Designing a minibinder for an HxlR family regulator

How can a small protein grip a surface that is both oily and charged? That is the problem posed by this site on an HxlR family transcriptional regulator from Actinomycetes. Its helices set valine, alanine, leucine and tryptophan among acids and arginines, next to a loop with a pair of glycines. A binder has to cover the nonpolar groups while leaving charges and backbone atoms a partner or access to water.

The target sequence is: MSDYDVFLADCPARTTLEVVGHTWSVVVVVALGNGPLRYGELLDRIGGISNKMLTQTLARLRGNGLLTSADGWHELTGLGRSLLAPVRALAAWAEEHTGELLDARREGQDAQAVGSRGRAGAG

The starting design, a helical minibinder of 75 residues, is: IGALLDLTKLTYIMFAEEIRQELGEKSEKRFQKRAAALFKKYGDKPLSDDEFVKMHGALIHLFEKAFEEWEAENN

Co-folded model of the target and the binder:
């Protein structure tokens, strides 16, 4: 079976990738990690989010079965809560590799200017 | 838990590259300057969930602002 099947429209893996790749979705999921919150609490806690973006993000997460809304409260479903572990894993990968990524980006830019060098230490 | 700041750093790297490619080096440097102030405010310590939500959201806002400012400057 080809791995391309996981990227067909409406496949479950596509839903996970959409959440991970949608910048505000991750933040809303983390904000709800400790229990239900009201709209105003989400708006206050999430730095820089607008009403439009919060409303759109809540609708997206609700439409994907990742949160429910009742009586003014928003709460992760079991499926939505299960995304906290993947977020933590990506953060752990980032912790291990961010220094390398910063060094590689700088070395690539320097190589275009003056020539390549080996990698520098952690950022 | 302790790695949430590093997720924000990864996101910063990706945002900076996107801004450079789409909007040019001037916009990238402006974004980097504002993001540096954000990182200085939160330091290099593990973030609580509340700190992450605040900081990471602020980073996304700066990213969106770079596109809005570029649009205003080029129209």
């Amino acid at each position: 079976m080809s791995d391309y099947d996981v990227f067909l429209a409406d496949c479950p893996a596509r839903t996970t990738l959409e959440v991970v790749g949608h910048t505000w979705s991750v933040v809303v999921v983390v904000a709800l990690g400790n229990g239900p919150l009201r709209y105003g609490e989400l708006l206050d806690r999430i730095g820089g989010i607008s009403n439009k973006m919060l409303t759109q993000t809540l609708a997206r997460l609700r439409g994907n079965g990742l949160l429910t809304s009742a009586d003014g409260w928003h709460e992760l479903t079991g499926l939505g809560r299960s995304l906290l572990a993947p977020v933590r894993a990506l953060a752990a990968w980032a912790e291990e590799h961010t220094g390398e990524l910063l060094d590689a980006r700088r070395e690539g830019q320097d190589a275009q200017a003056v020539g390549s060098r080996g990698r520098a230490g952690a950022g | 838990i302790g790695a949430l700041l590093d997720l924000t750093k990864l996101t910063y790297i990706m945002f900076a590259e996107e801004i450079r490619q789409e909007l040019g080096e001037k916009s990238e440097k402006r974004f980097q300057k504002r993001a540096a102030a954000l990182f200085k405010k939160y330091g290099d310590k593990p973030l609580s969930d509340d700190e992450f939500v605040k900081m990471h959201g602020a980073l996304i806002h700066l990213f969106e602002k770079a596109f809005e400012e570029w649009e205003a400057e080029n129209n």

All structures and binding effects described here are computed, and none is measured. Each design makes substitutions in the template, meaning the best binder so far, and is compared with it.

Does Gly57Tyr improve binding to the target? No, predicted binding gets worse. Gly57, in the binder's third helix, lies just within reach of the target's Trp24, Val27, Gly47 and Gly48. With tyrosine there, the binder cannot be placed on the target with confidence. The helix probably passes too close to leave room for a ring, and the template keeps its glycine.

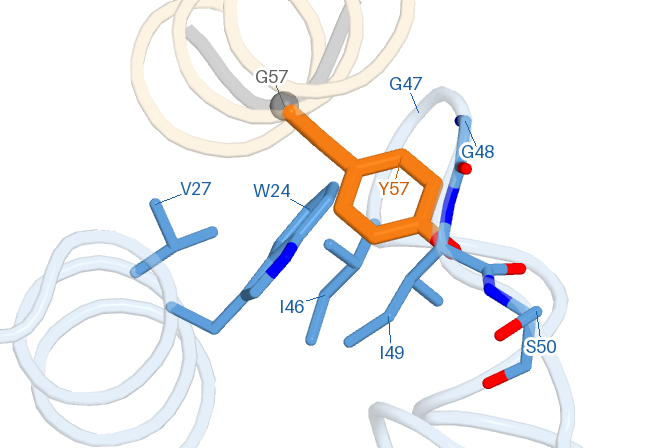
Gly57Tyr laid onto the template's pose near target Trp24, Val27, Gly47 and Gly48, with the old residue gray, the new one orange and target residues blue. In every panel, a dashed line is a polar contact in that particular model; the text follows the consensus of the predictions, so the two can differ.

Which is predicted to bind more tightly, the His61Tyr design or the template? The His61Tyr design, which becomes the template. Both rings rest against Gly48 in the target's loop, while binder Val53 loses its contact with target Ile46. A glycine leaves its backbone exposed, and the larger tyrosine ring may cover that flat patch better.

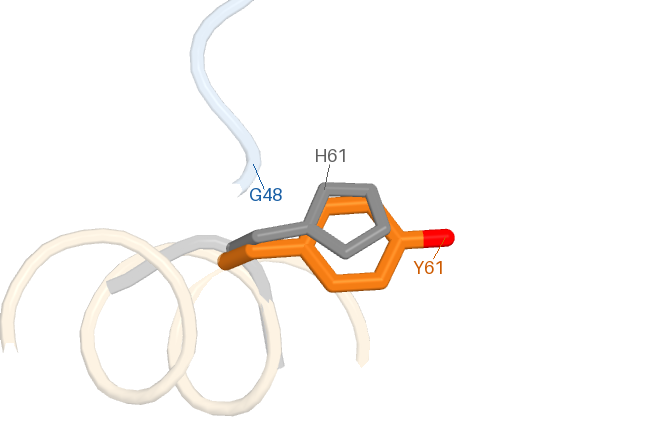
His61Tyr beside target Gly48.

Does Arg20Leu leave binding unchanged? No, predicted binding falls sharply. Arg20, in the binder's first helix, lies against target Gln109 and hydrogen bonds to target Gln112, whereas the leucine design finds no reliable placement. Leucine is shorter and its side chain cannot hydrogen bond, so it plausibly suits these polar neighbours poorly. Arginine stays.

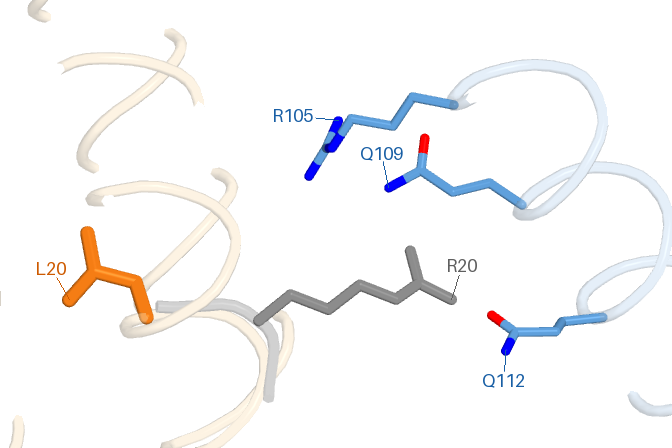
Arg20Leu laid onto the template's pose, with target Arg105, Gln109 and Gln112.

What is the expected affinity change for Asp6Ala? An increase. Asp6, in the binder's first helix, presses against the target's Ala94 and Glu95, bringing two negative charges together. Alanine touches the same residues without that repulsion, suggesting that a small, uncharged group suits the spot. Elsewhere, binder Gly2 gains a backbone hydrogen bond to target Glu95, and binder Ile13 and Lys54 meet target Arg105 and Arg45 respectively, although binder Leu10 leaves target Leu90. The substitution is carried forward.

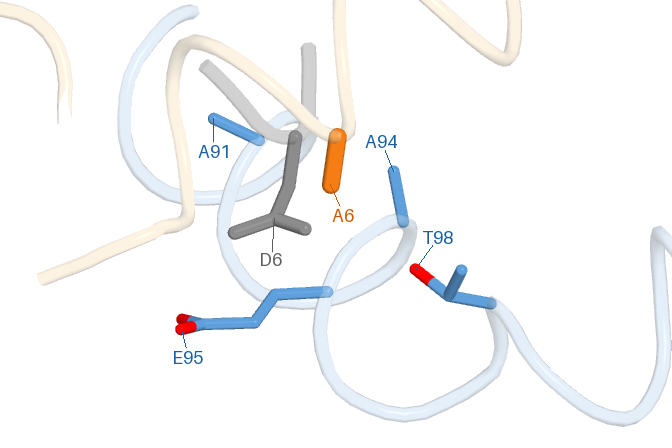
Asp6Ala among target Ala91, Ala94, Glu95 and Thr98.

Is the combination of Leu10Val, Arg20Lys and Ala58Gly bad news for binding? Yes, predicted binding suffers. In the first helix, the shorter Val10 still reaches target Ala94 and Leu101 but misses Trp93, and Lys20 lacks arginine's hydrogen bond to target Gln112. Binder Gly58 keeps the backbone bond to target Gly47, though glycine may loosen the third helix. Any of these could contribute, and none is kept.

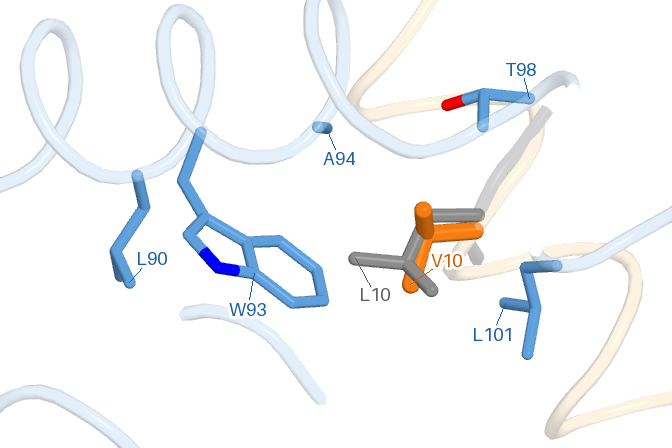
Leu10Val with target Trp93, Ala94 and Leu101.

Does Gly57Met improve binding? No, it is predicted to make binding far worse. Where glycine grazes the target's Trp24, Val27 and loop residues Ile46 to Gly48, methionine leaves the complex without a dependable arrangement. Since a flexible chain fails here as well as a ring, lack of space is the likely cause.

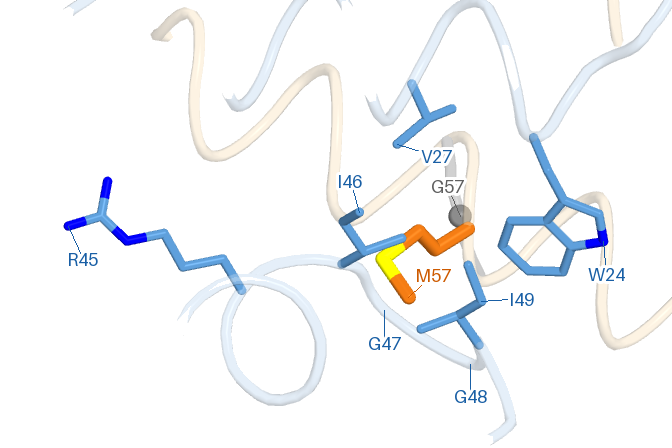
Gly57Met laid onto the template's pose, near target Trp24, Val27, Ile46, Gly47 and Gly48.

Which should bind more tightly, the template or a design with Gly2Gln, Leu4Met and Leu10Gly? The template, by a wide predicted margin. Binder Gln2 loses the backbone hydrogen bond to target Glu95, and Gly10 gives up leucine's hold on target Trp93, Ala94 and Leu101. A salt bridge from binder Glu28 to target Arg105 also goes. New contacts from Met4 to target Val87 and Arg88 do not compensate. Stripping the side chain from position 10 is a plausible cause, but it is not tested alone.

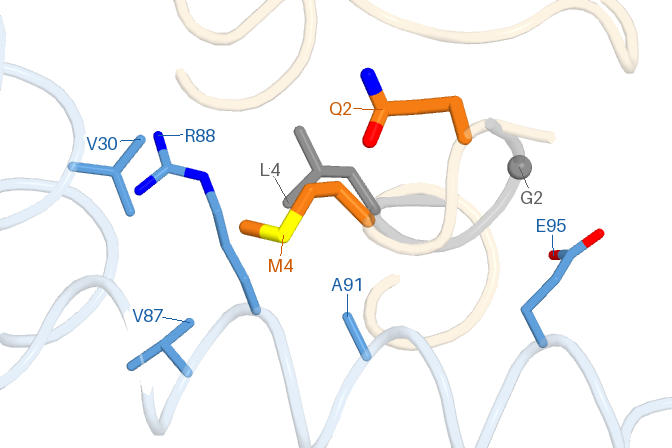
Leu4Met and Gly2Gln with target Val87, Arg88, Ala91 and Glu95.

Does Glu64Asp leave binding as it is? No, computed binding goes down. Glu64, in the binder's third helix, both leans on and hydrogen bonds to target Trp24. Aspartate has the same charge but is one carbon shorter and hardly meets the ring, so reach appears to matter. The bond from binder Gly2 to target Glu95 is lost too, and glutamate stays.

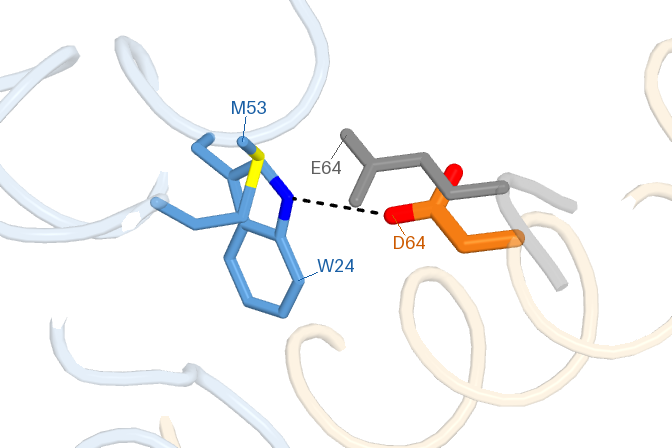
Glu64Asp with target Trp24 and Met53.

What affinity change is expected from Ile60Leu? A decrease. Both isomers sit against target Thr23 and Trp24 from the third helix, so the local contacts do not explain it, although binder Glu28 loses its salt bridge to target Arg105. Isoleucine's branching may fit this surface more closely, and the template retains it.

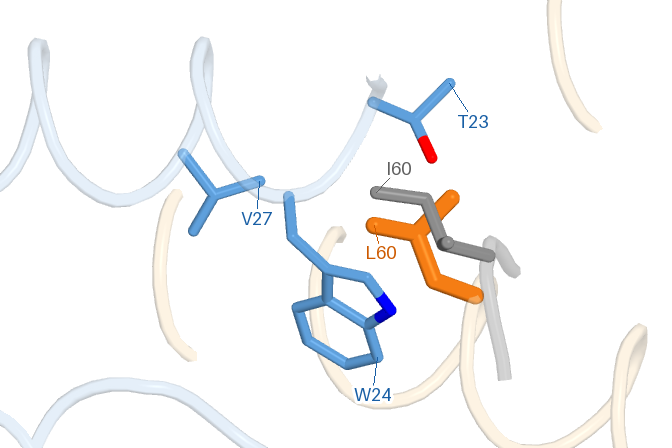
Ile60Leu with target Thr23, Trp24 and Val27.

Is Gly2His bad news for binding? No, the prediction is about neutral. In the loop before the binder's first helix, histidine makes the same backbone hydrogen bond to target Glu95 as glycine. Its ring seems to add nothing, and the template is unchanged.

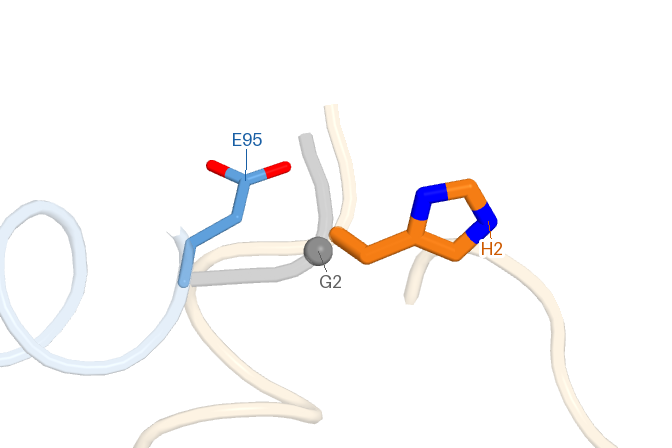
Gly2His beside target Glu95.

Do Ile60Met, Tyr61Ala and Glu64Met together improve binding? No, modelled binding worsens. Along the binder's third helix, Met60 still meets target Thr23 and Trp24, and Ala61 meets target Gly48 with a much smaller side chain. Met64 touches target Trp24 and Met53 but lacks glutamate's hydrogen bond. Binder Val53 regains target Ile46, while binder Glu28 loses its bridge to target Arg105. The effects cannot be separated, and the design is set aside.

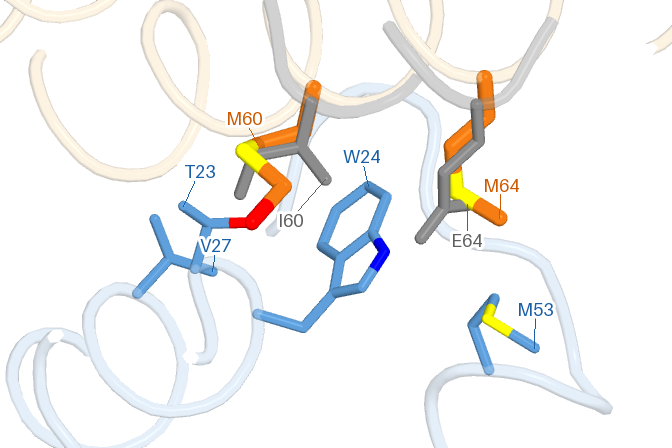
Ile60Met and Glu64Met with target Thr23, Trp24, Val27 and Met53.

Between the Ile1Ser design and the template, which has the tighter predicted binding? The Ile1Ser design, so it takes over as template. The binder's first residue only brushes target Glu95 in either form, leaving the gain unexplained by contacts. A small polar residue may simply suit an exposed chain end better.

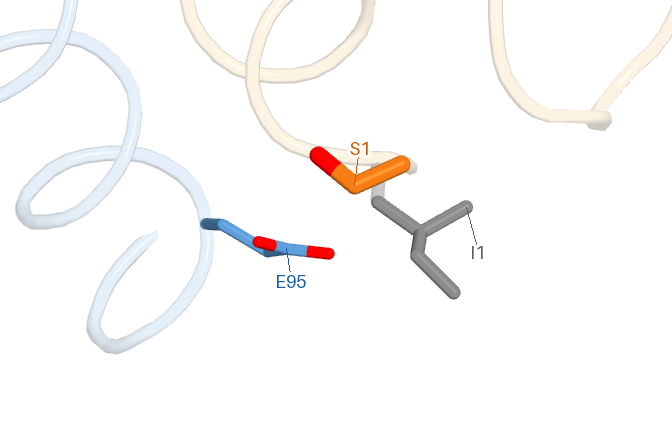
Ile1Ser beside target Glu95.

Does Ile60Ala leave binding unchanged? No, predicted binding drops. Alanine still touches target Thr23 and Trp24, and binder Phe52 picks up target Val26, but a methyl group buries less surface than isoleucine. Together with the leucine result, this suggests that both size and shape count, and Ile60 stays.

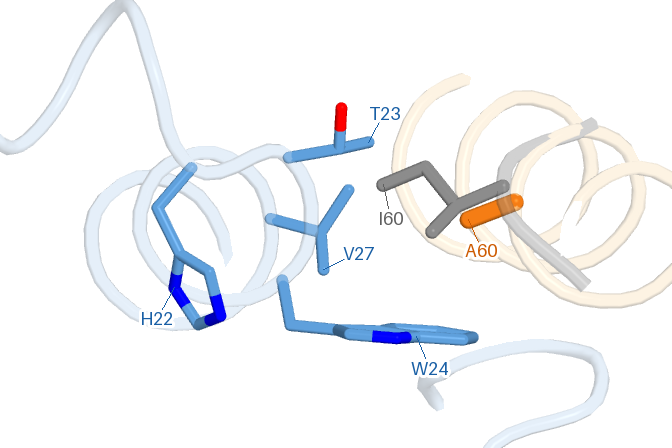
Ile60Ala with target His22, Thr23, Trp24 and Val27.

What is the expected affinity change for Val53Gln? A large decrease. Val53, in the binder's third helix, nestles among target Val27, Val30, Ala31 and Arg45, and its backbone hydrogen bonds to that of target Gly47. The glutamine design has no convincing bound arrangement, probably because a longer, polar side chain fits badly in this mostly nonpolar patch. Valine remains.

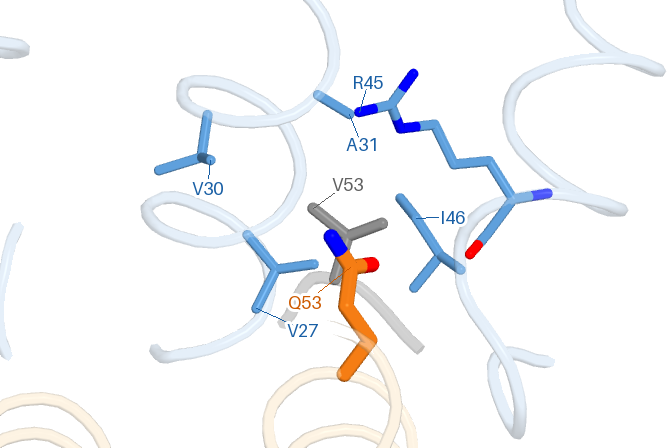
Val53Gln among target Val27, Val30, Ala31, Arg45 and Ile46.

Is Gly2Lys bad news? Yes, binding is predicted to suffer. Lysine might seem a natural partner for target Glu95, but it only rests against that residue, forming no salt bridge, and the backbone hydrogen bond disappears. Histidine keeps that bond and is neutral, so its loss may be what costs here. The template keeps Gly2.

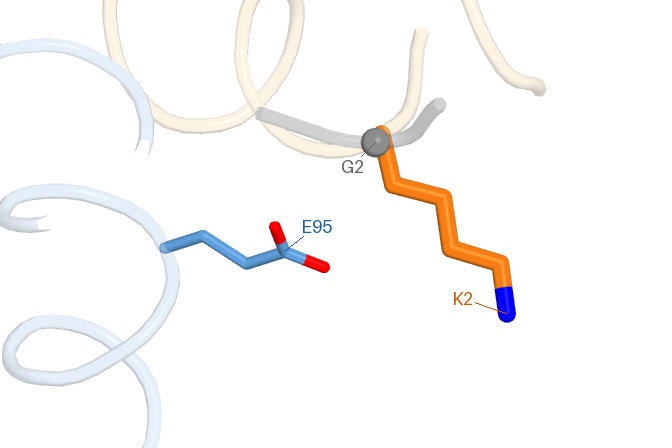
Gly2Lys beside target Glu95.

Does combining Glu17Pro, Lys54Gly and Phe63Ile improve binding? No, predicted binding is weaker. Binder Pro17 still touches target Arg105 but cannot make glutamate's salt bridge. Binder Gly54 loses lysine's hydrogen bond to the backbone of target Asp44 and most of its contact with target Arg45. Position 63 has no lasting target contact either way. Proline and glycine may also unsettle the first and third helices, so no single cause stands out, and none of the three is kept.

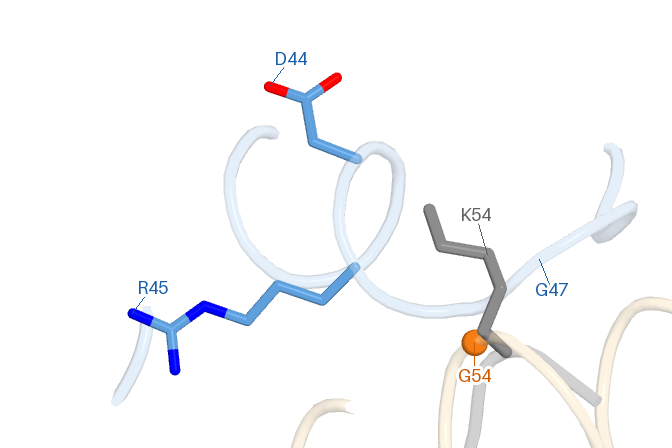
Lys54Gly with target Asp44, Arg45 and Gly47.

Which should hold the target more tightly, the Ala6Lys design or the template? The template, and the predicted gap is large. Alanine fits against target Ala94 and Glu95, whereas the lysine design cannot be positioned reliably. If charge were everything, lysine ought to help beside a glutamate. That alanine beats both aspartate and lysine points instead to a tight space suited to a small, neutral group.

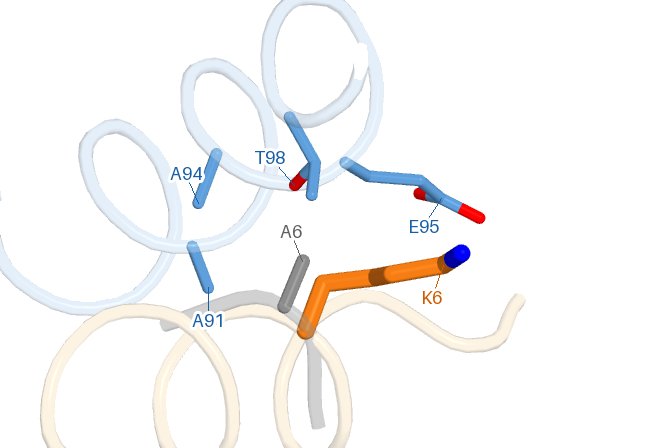
Ala6Lys among target Ala91, Ala94, Glu95 and Thr98.

Do Ile13Tyr, Lys29Tyr and Ala58Glu together leave binding unchanged? No, predicted binding goes up. In the first helix, Tyr13 keeps isoleucine's contact with target Leu102 and adds target Arg105, whose positive group can pair well with an aromatic ring. Binder Glu58 preserves the backbone bond to target Gly47 and now lies against it too. Position 29, in the second helix, makes no consistent target contact before or after. Binder Val53 meanwhile trades target Val27 for Ile46. No one substitution can be credited, and all three enter the template.

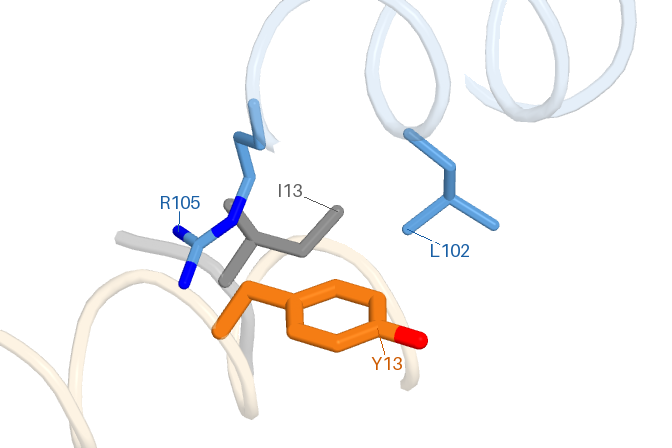
Ile13Tyr with target Leu102 and Arg105.

What affinity change is expected from Ser1Phe, Gly2Ala and Ala3Val together? A large decrease. Binder Phe1 reaches target Leu84 and Arg88, Val3 adds target Ala92 to its contacts with Ala91 and Glu95, and Val53 regains target Val27. Binder Ala2 loses only a faint touch on target Glu95. These contacts do not explain the drop, though extra bulk may disturb how the first helix sits.

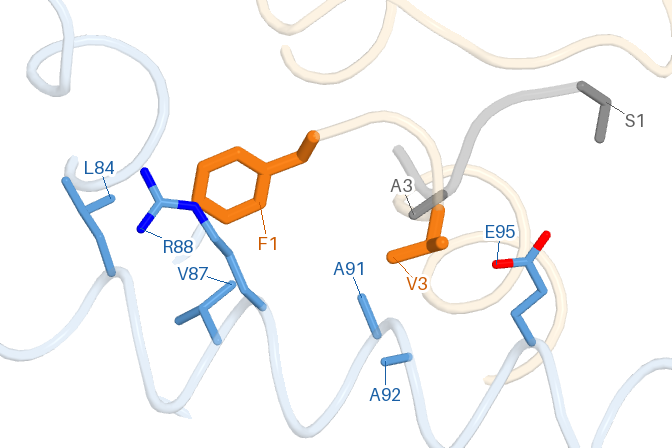
Ala3Val and Ser1Phe with target Leu84, Arg88, Ala91, Ala92 and Glu95.

Which design comes out best overall? The template carrying Ile1Ser, Asp6Ala, Ile13Tyr, Lys29Tyr, Ala58Glu and His61Tyr. It is predicted to bind far better than the start, and its interface is modelled with confidence.

Its sequence is: SGALLALTKLTYYMFAEEIRQELGEKSEYRFQKRAAALFKKYGDKPLSDDEFVKMHGELIYLFEKAFEEWEAENN

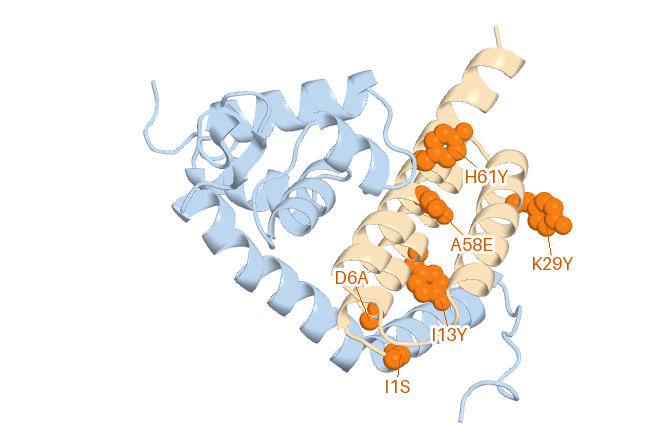
The whole final complex, with the target pale blue, the binder pale orange and side chains that differ from the start as orange spheres.

What, then, does this target want from a binder? The predictions favor an interface carried by the first and third helices. In the first, small Ala3 and Ala6 and larger Leu7 and Leu10 cover the target helix from Leu90 to Glu95. Farther along, they favor arginine over leucine at position 20, while binder Tyr13 and Glu17, near target Arg105, have support only from combined substitutions. At the chain's start, they prefer serine followed by glycine, with histidine tolerated in second place.

In the third helix, the predictions favor compact, nonpolar Val53 against target Val30 and Ala31, glycine at 57, and tyrosine at 61 over target Gly48. Binder residues 53, 54 and 58 hydrogen bond to the target's backbone. Target Trp24 is best served by branched Ile60 and by Glu64, which is long enough to bond to it.

The predictions argue against bulk at binder position 57, either charge at 6, a longer polar chain at 53, and shorter side chains at 60, 64 and possibly 10. They favor close fit, and neither an extra contact nor an opposite charge is enough to guarantee a gain.